The target is the excreted virulence factor EspC (type VII ESX diderm) from Segniliparus, possibly a single domain of it.

Target sequence: MKLNTERARQAGREVLTAAEELKSDQTPDSLRSASQRLRGLELSDALSDAATGYEDFLRRFGNELEWLGNTVVSAADVVDMTEEAAKASFDQVDIPV

Starting nanobody (VHH), numbered sequentially along the chain: EVQLVESGGGLVQPGGSLRLSCTTSTSLSRFPRVGWYRQAPGKQRELVASIILETVTIYADSMKGRFTISRDNARNTVFLEMNNLTTEDTAVYYCNARRYGGGGSEYDYWGQGTQVTVSS

In silico complex, binder last:
């Protein structure tokens, strides 16, 4: 039980880190900079369109990974919260120091 | 910034009922884990109830059958219905919401608390 929750938390954290890396990717900004340097050419519009499309993909995929990571970590929380619920009952017992 | 605001506390007689509400300033659907905790004078804060992943409800053993947690994402509100109250239920009740981020970040939000007093 405990080892499974530790592995689940680690896996979820790795997914969450990957989600943040996707959301922070700078490629859309680089494509927009190149588009501006080529203003007046058809390539400029193509680069701008590519930047927008890739940015939408990174945001959508990053959001899906973020929810997946939260789901995995929260599944481990079910185990920990069940133990916390049982502990609250035991903590009502007065034990002399 | 996420803010949680509790309401519905007050003074009630033993055997009475109260309904606590906790409204979030952002979409409640962002939080896979929400719940209620309480802290009585001289005691540590303890779990009352939690909803995890919208469907898994967890209650402290002493609250089972008397308390019901629910969430309404459309209203951004978490509820705690408390029935058959006793003086042992007197405490400050806190709303909690949690989500996780990258790099091991934990985003853990608490309300200011609402007082529930059960006395004759």

All structures and binding outcomes here come from computational prediction, and none from experiment.

Trial 1. What does the mutation G103Q, in the binder's CDR3, do to the starting design?

Prediction: It is deleterious. The backbone of G103 hydrogen-bonds to T17 on a target helix, whereas Q103 only grazes the target's D80. The pose shifts, and binder L53 gains contact with target V78. Glycine allows backbone angles that other residues resist, which may be what lets the loop reach T17. The starting design remains the incumbent, the best so far, on which each mutation is made.

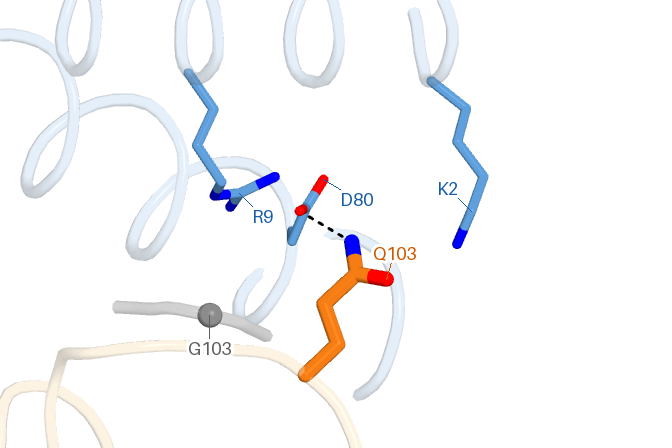
G103Q near target K2, R9 and D80, with the old binder laid onto the new pose; in close-ups the old side chain is gray, the new one orange and target residues blue. Here and below, any dashes link polar atoms that lie close in one sampled model; the description keeps to bonds found in a majority of the models.

Trial 2. How does Y100F, also in CDR3, compare with the incumbent?

Prediction: It is far inferior by the score. Y100 lies against target V73 and D77, hydrogen-bonds to D77, and makes a backbone hydrogen bond to target N70. With F100, the binder cannot be placed reliably. Phenylalanine lacks only the hydroxyl, so that group's bond to D77 is probably important.

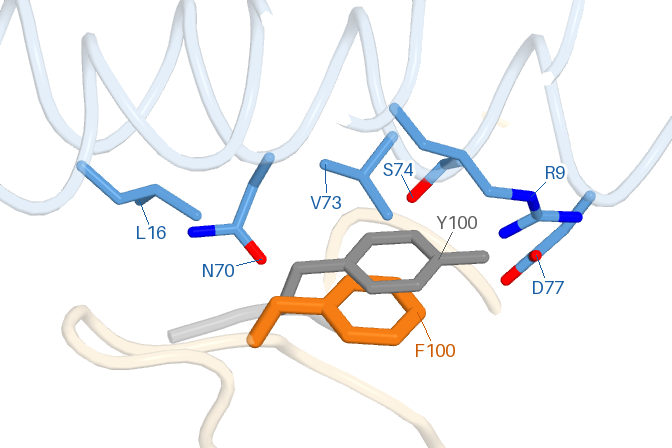
Y100F, shown with target N70, V73, S74 and D77.

Trial 3. What happens with Y100M?

Prediction: The variant is a poorer predicted binder, and its position on the target is uncertain. Methionine could in principle cover target V73, but it has neither tyrosine's flat ring nor a hydrogen-bond donor in its side chain for D77. The contacts do not explain why it costs less than phenylalanine.

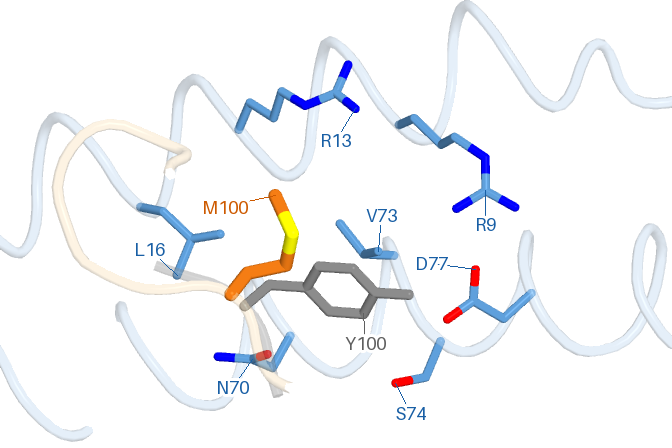
Y100M among target residues including N70, V73 and D77.

Trial 4. What is the effect of R33V, in the binder's CDR1?

Prediction: The mutation is strongly deleterious. R33 rests against target D77 and M81 and forms a salt bridge with D77. No dependable complex emerges with V33. Valine is short and uncharged, so it presumably supplies neither arginine's reach nor its attraction to the aspartate.

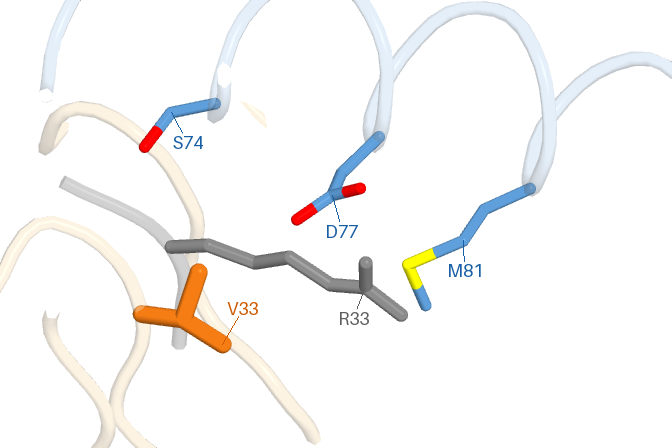
R33V beside target S74, D77 and M81.

Trial 5. How does the neighboring CDR1 mutation P32E fare?

Prediction: By the score, it is inferior to the incumbent. P32 sits against target W67, N70 and S74. E32 instead hydrogen-bonds to S74 and lies against S74 and D77, bringing two negative charges together.

The pose shifts, giving binder G102 a backbone hydrogen bond to target R13. However, binder I52 leaves target S74, binder L53 leaves target T71, and binder R99 loses its salt bridge to target E66. Charge repulsion and the loss of proline's fit against W67 are both plausible causes.

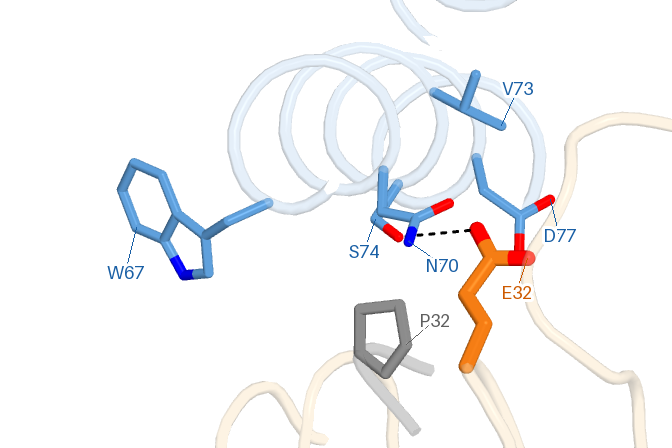
P32E with target W67, N70, S74 and D77.

Trial 6. What follows from G101E, in CDR3?

Prediction: The result is a poorer predicted binder. G101 only brushes target L16, and the model settles on no clear placement for the E101 variant. Glutamate may crowd the loop or restrict its backbone, and its charge is an unlikely match for a site that includes target E20 and E66.

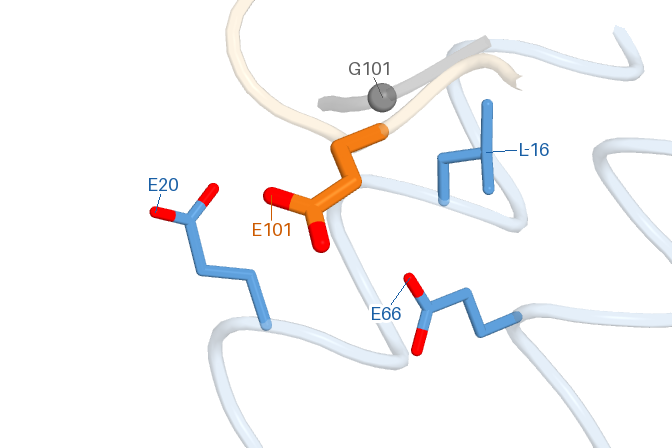
G101E near target L16, E20 and E66.

Trial 7. Back in CDR1, what does R33P do?

Prediction: It falls far below the incumbent by the score, and leaves the binding geometry unresolved. Proline cannot reproduce arginine's salt bridge to target D77 and has little reach toward M81. It also removes a backbone NH and puts two prolines in a row, which could distort the loop.

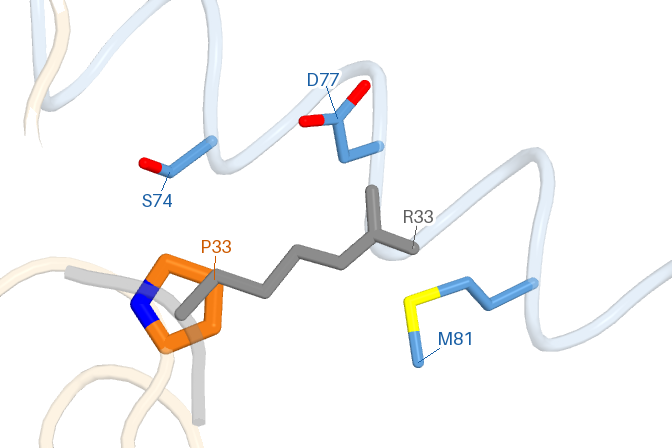
R33P alongside target S74, D77 and M81.

Trial 8. How does the binder respond to I52Y, in CDR2?

Prediction: This mutation is severely deleterious. I52 nestles among target S74, D77, V78 and M81, on a partly hydrophobic stretch of helix. The tyrosine variant finds no convincing position on the target. A long, rigid ring may simply not fit where the compact, branched isoleucine does.

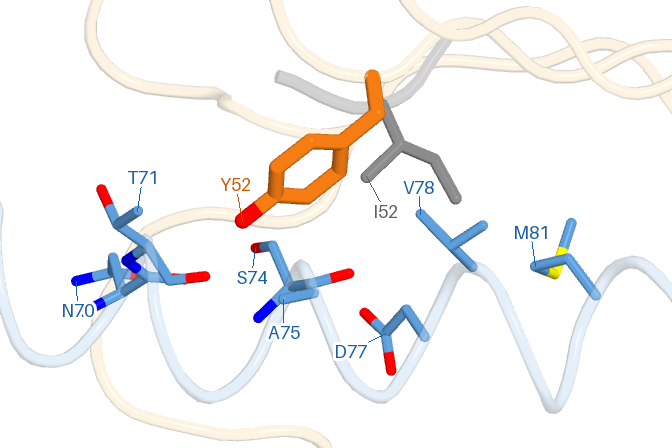
I52Y with target S74, D77, V78 and M81, the variant laid onto the earlier design's pose.

Trial 9. What comes of G101H, in CDR3?

Prediction: The variant is inferior by the score. Glycine lightly touches target L16, and histidine adds only an equally faint contact with E20. Elsewhere, binder R33 loses its salt bridge to target D77, and binder I52 loses contact with target S74. The ring seems to disturb the fit while gaining little of its own.

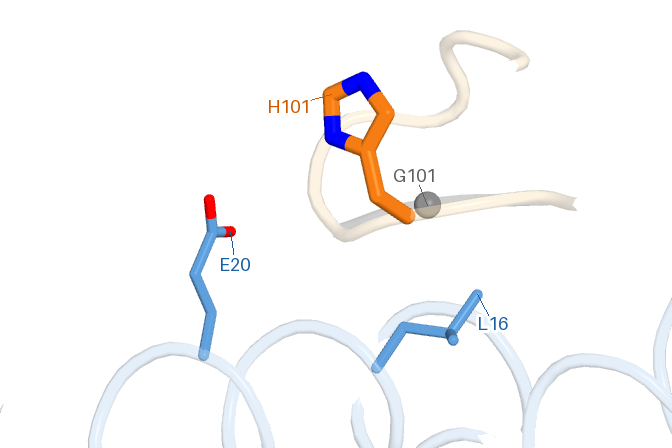
G101H next to target L16 and E20.

Trial 10. What is the outcome of I52R, in CDR2?

Prediction: It makes a much poorer predicted binder, with no trustworthy arrangement of the complex. Arginine could in theory pair with target D77, but isoleucine's contacts also include the nonpolar V78 and M81. A long, charged side chain is probably ill suited to covering them.

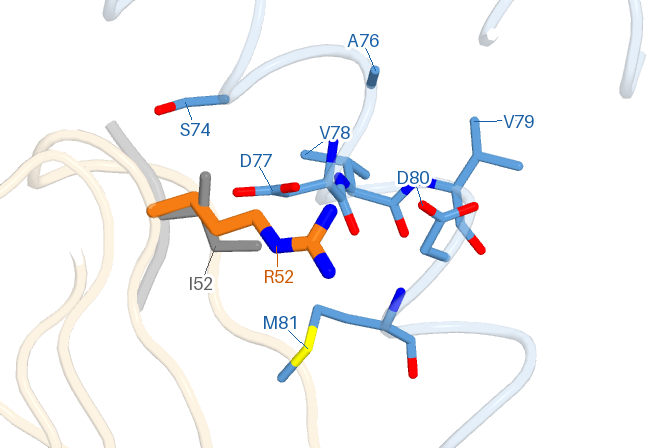
I52R with target S74, D77, V78 and M81, the variant overlaid on the earlier design's pose.

Trial 11. In CDR3, how does Y100H perform?

Prediction: It is deleterious, and the binder's placement becomes doubtful. Histidine is aromatic and can donate a hydrogen bond, but it is shorter than tyrosine. It may be unable to reach target D77 while lying against V73, with its backbone still bonded to N70.

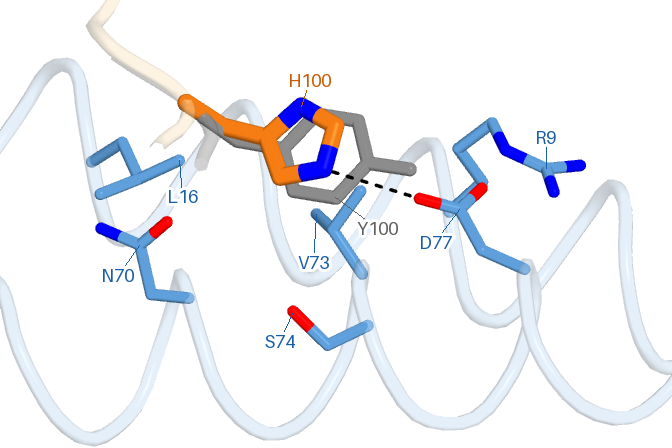
Y100H and target residues including N70, V73 and D77.

Trial 12. What does L53F, in CDR2, change?

Prediction: By the score, the design is inferior. L53 lies against target T71 and S74, two small polar residues on the helix surface. With F53, the model cannot locate the binder with confidence. Both side chains are hydrophobic, so the likelier difficulty is the size and flat shape of the ring.

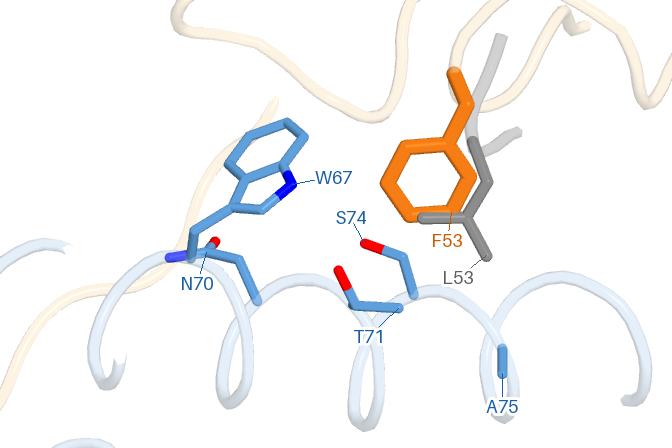
L53F near target W67, T71, S74 and A75.

Trial 13. How does R33L, in CDR1, measure up?

Prediction: The variant is a poorer predicted binder, though the drop is smaller than with valine or proline. Its pose is again uncertain. Leucine may mimic more of arginine's hydrocarbon stem near target M81, but it offers no charge to D77. All three replacements lose both length and charge, so these effects cannot be separated.

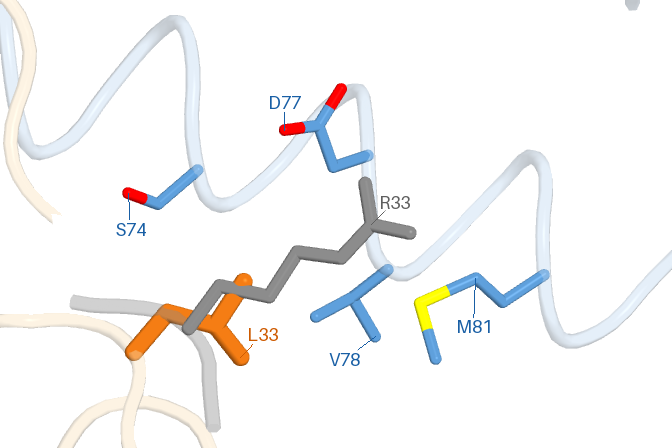
R33L with target D77, V78 and M81.

Trial 14. What results from Y100R, in CDR3?

Prediction: It is inferior to the incumbent by the score. R100 keeps the backbone hydrogen bond to target N70 and the contact with V73, and it forms a salt bridge with D77 in place of tyrosine's hydrogen bond and packing.

Yet the pose shifts. Binder I52 loses target S74, binder I58 loses target M81, and binder G103 loses its backbone bond to target T17. A polar partner for D77 is apparently not enough, and tyrosine's shape may help keep the rest of the interface aligned.

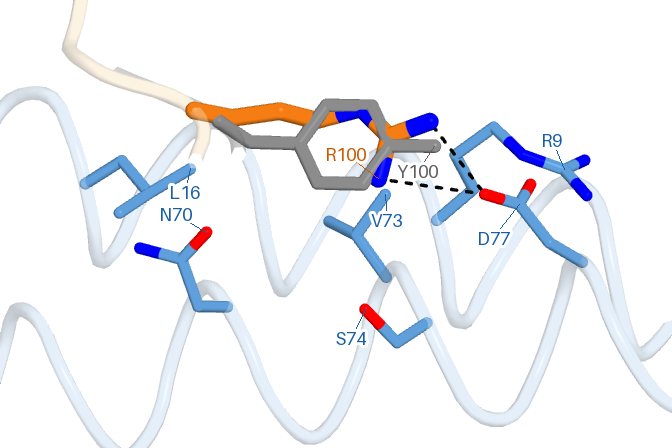
Y100R shown with target N70, V73, S74 and D77.

Trial 15. What happens when CDR3 receives G101L?

Prediction: The mutation is deleterious. Leucine might be expected to turn glycine's slight touch on target L16 into a hydrophobic contact, but no reliable pose appears. Acidic, aromatic and aliphatic replacements have all fared worse here, which suggests that the loop needs glycine's small size or backbone freedom.

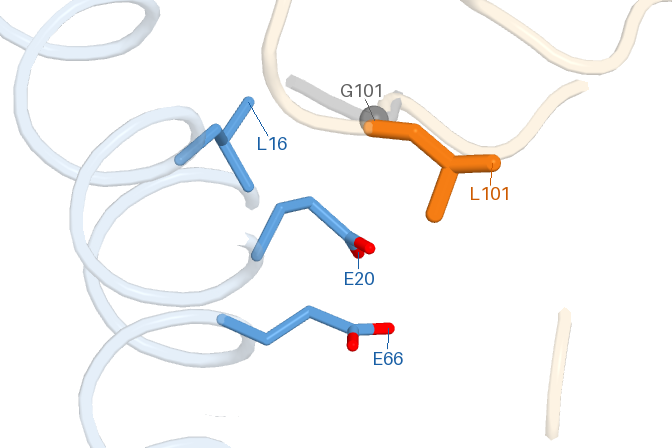
G101L beside target L16, E20 and E66.

Trial 16. What is the effect of S50A, in CDR2?

Prediction: It is essentially neutral. S50 only skims target M81, and A50 has no consistent contact with the target. The serine hydroxyl appears to contribute little. The incumbent is unchanged and keeps its serine.

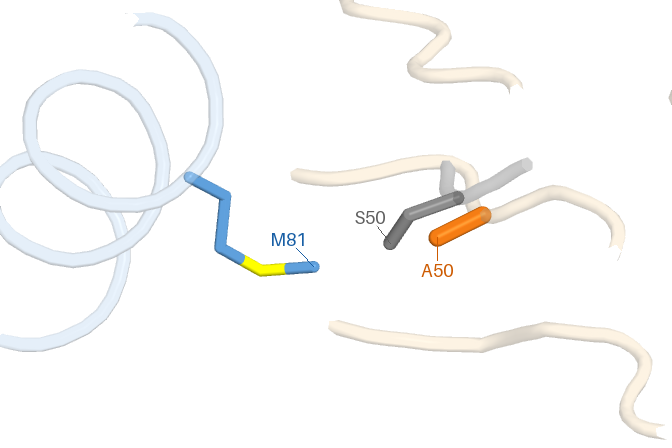
S50A with target M81.

Trial 17. How does G102A, in CDR3, compare?

Prediction: The variant is superior by the score. G102 makes a backbone hydrogen bond to target E20, whereas A102 rests against that residue. The pose shifts, and binder R33 loses its salt bridge to target D77 while binder I52 loses contact with target S74.

The added methyl group may fit against the glutamate's hydrocarbon portion or steady the glycine-rich loop. The same two contacts were lost with G101H, so their loss alone does not decide an outcome. G102A is carried forward as the new incumbent.

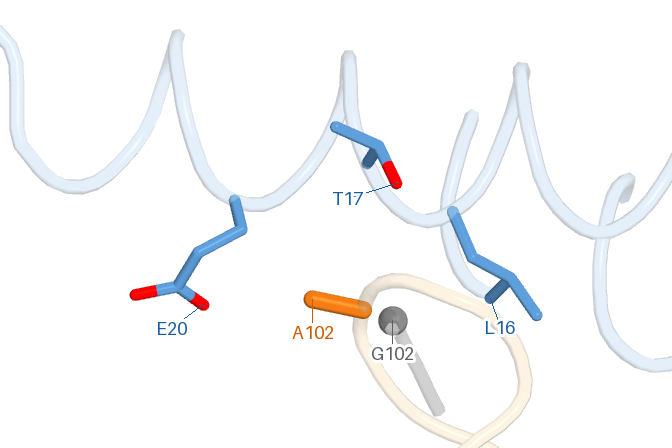
G102A near target L16, T17 and E20.

Trial 18. With A102 in place, what does L28G do in CDR1?

Prediction: It is beneficial. L28 has no lasting contact with the target, and G28 merely grazes target N63, but the pose shifts and the neighbors find new partners. Binder S29 gains a hydrogen bond to target E66. Binder R30 trades a salt bridge with target E66 for one with E64 and settles against target W67. Binder L53 gives up a contact with target A75.

The benefit is probably indirect, with glycine freeing CDR1 to present S29 and R30 to the helix. The incumbent now carries both L28G and G102A.

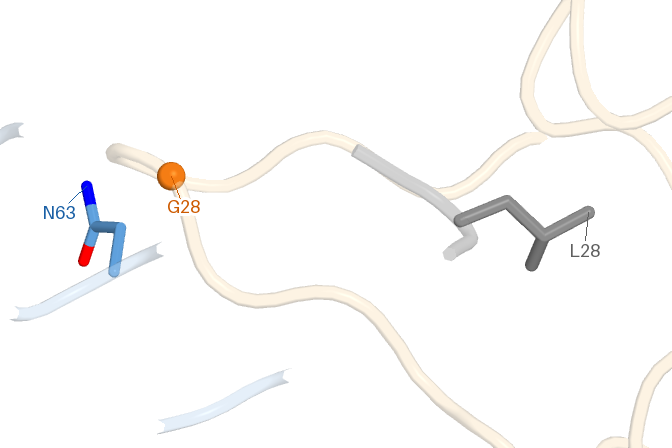
L28G and target N63, with the old binder laid onto the new pose.

Trial 19. On this incumbent, what is the result of I52T, in CDR2?

Prediction: The variant is a far poorer predicted binder. I52 here contacts target V78 and M81, while T52 keeps only V78. Binder R33 regains its salt bridge to target D77 and binder L53 returns to target A75, but these gains do not compensate.

Threonine is branched like isoleucine, but smaller and polar. Taken with the tyrosine and arginine results, this suggests that the site needs a nonpolar side chain of about isoleucine's size. I52 is retained.

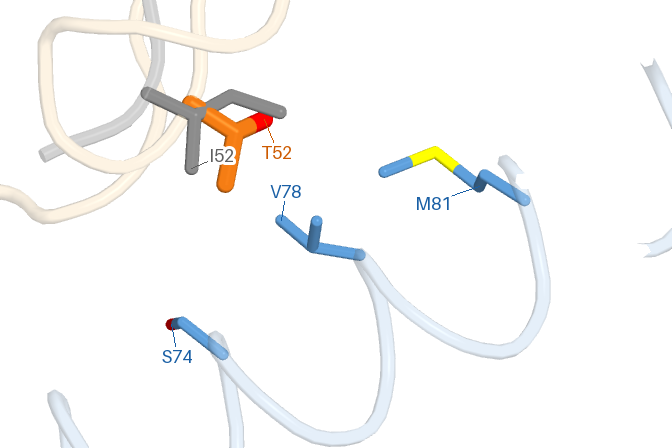
I52T with target S74, V78 and M81.

The best design overall is the starting nanobody with L28G and G102A. It is far superior to the start by the score, and its interface is predicted with moderate confidence.

Final sequence: EVQLVESGGGLVQPGGSLRLSCTTSTSGSRFPRVGWYRQAPGKQRELVASIILETVTIYADSMKGRFTISRDNARNTVFLEMNNLTTEDTAVYYCNARRYGAGGSEYDYWGQGTQVTVSS

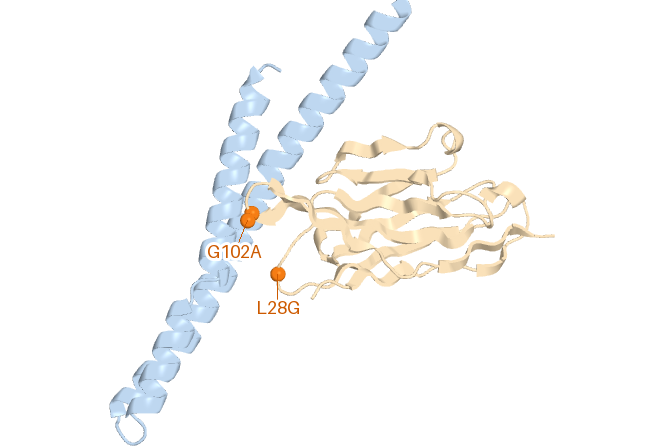
The whole final complex, with the target pale blue, the binder pale orange and the side chains that differ from the start as orange spheres.

For this helical target surface, the predictions favor compact hydrophobic side chains in CDR2. Binder I52 covers target V78 and M81, flanked by V56 on V78 and I58 on M81, while binder L53 meets target W67, T71 and S74. In CDR3 they favor tyrosine at 100, which hydrogen-bonds to target D77, lies against V73 and binds N70 through its backbone. Small residues suit the stretch that follows: glycine at 101, alanine at 102 against target E20, and glycine at 103 bonded to target T17.

The target's E64 and E66 are met by positive or polar partners, with binder R30 pairing with E64, and binder R99 and S29 with E66. In CDR1 the predictions favor glycine at 28 and proline at 32, the latter against target W67, N70 and S74. Arginine at 33 outperforms each replacement tried in the starting design, although its salt bridge is absent from the final one.

The predictions argue against bulky or polar replacements at binder position 52, a phenylalanine at 53, an acidic residue at 32 near target D77, large side chains at 101 or 103, and replacing Y100, even by removing only its hydroxyl.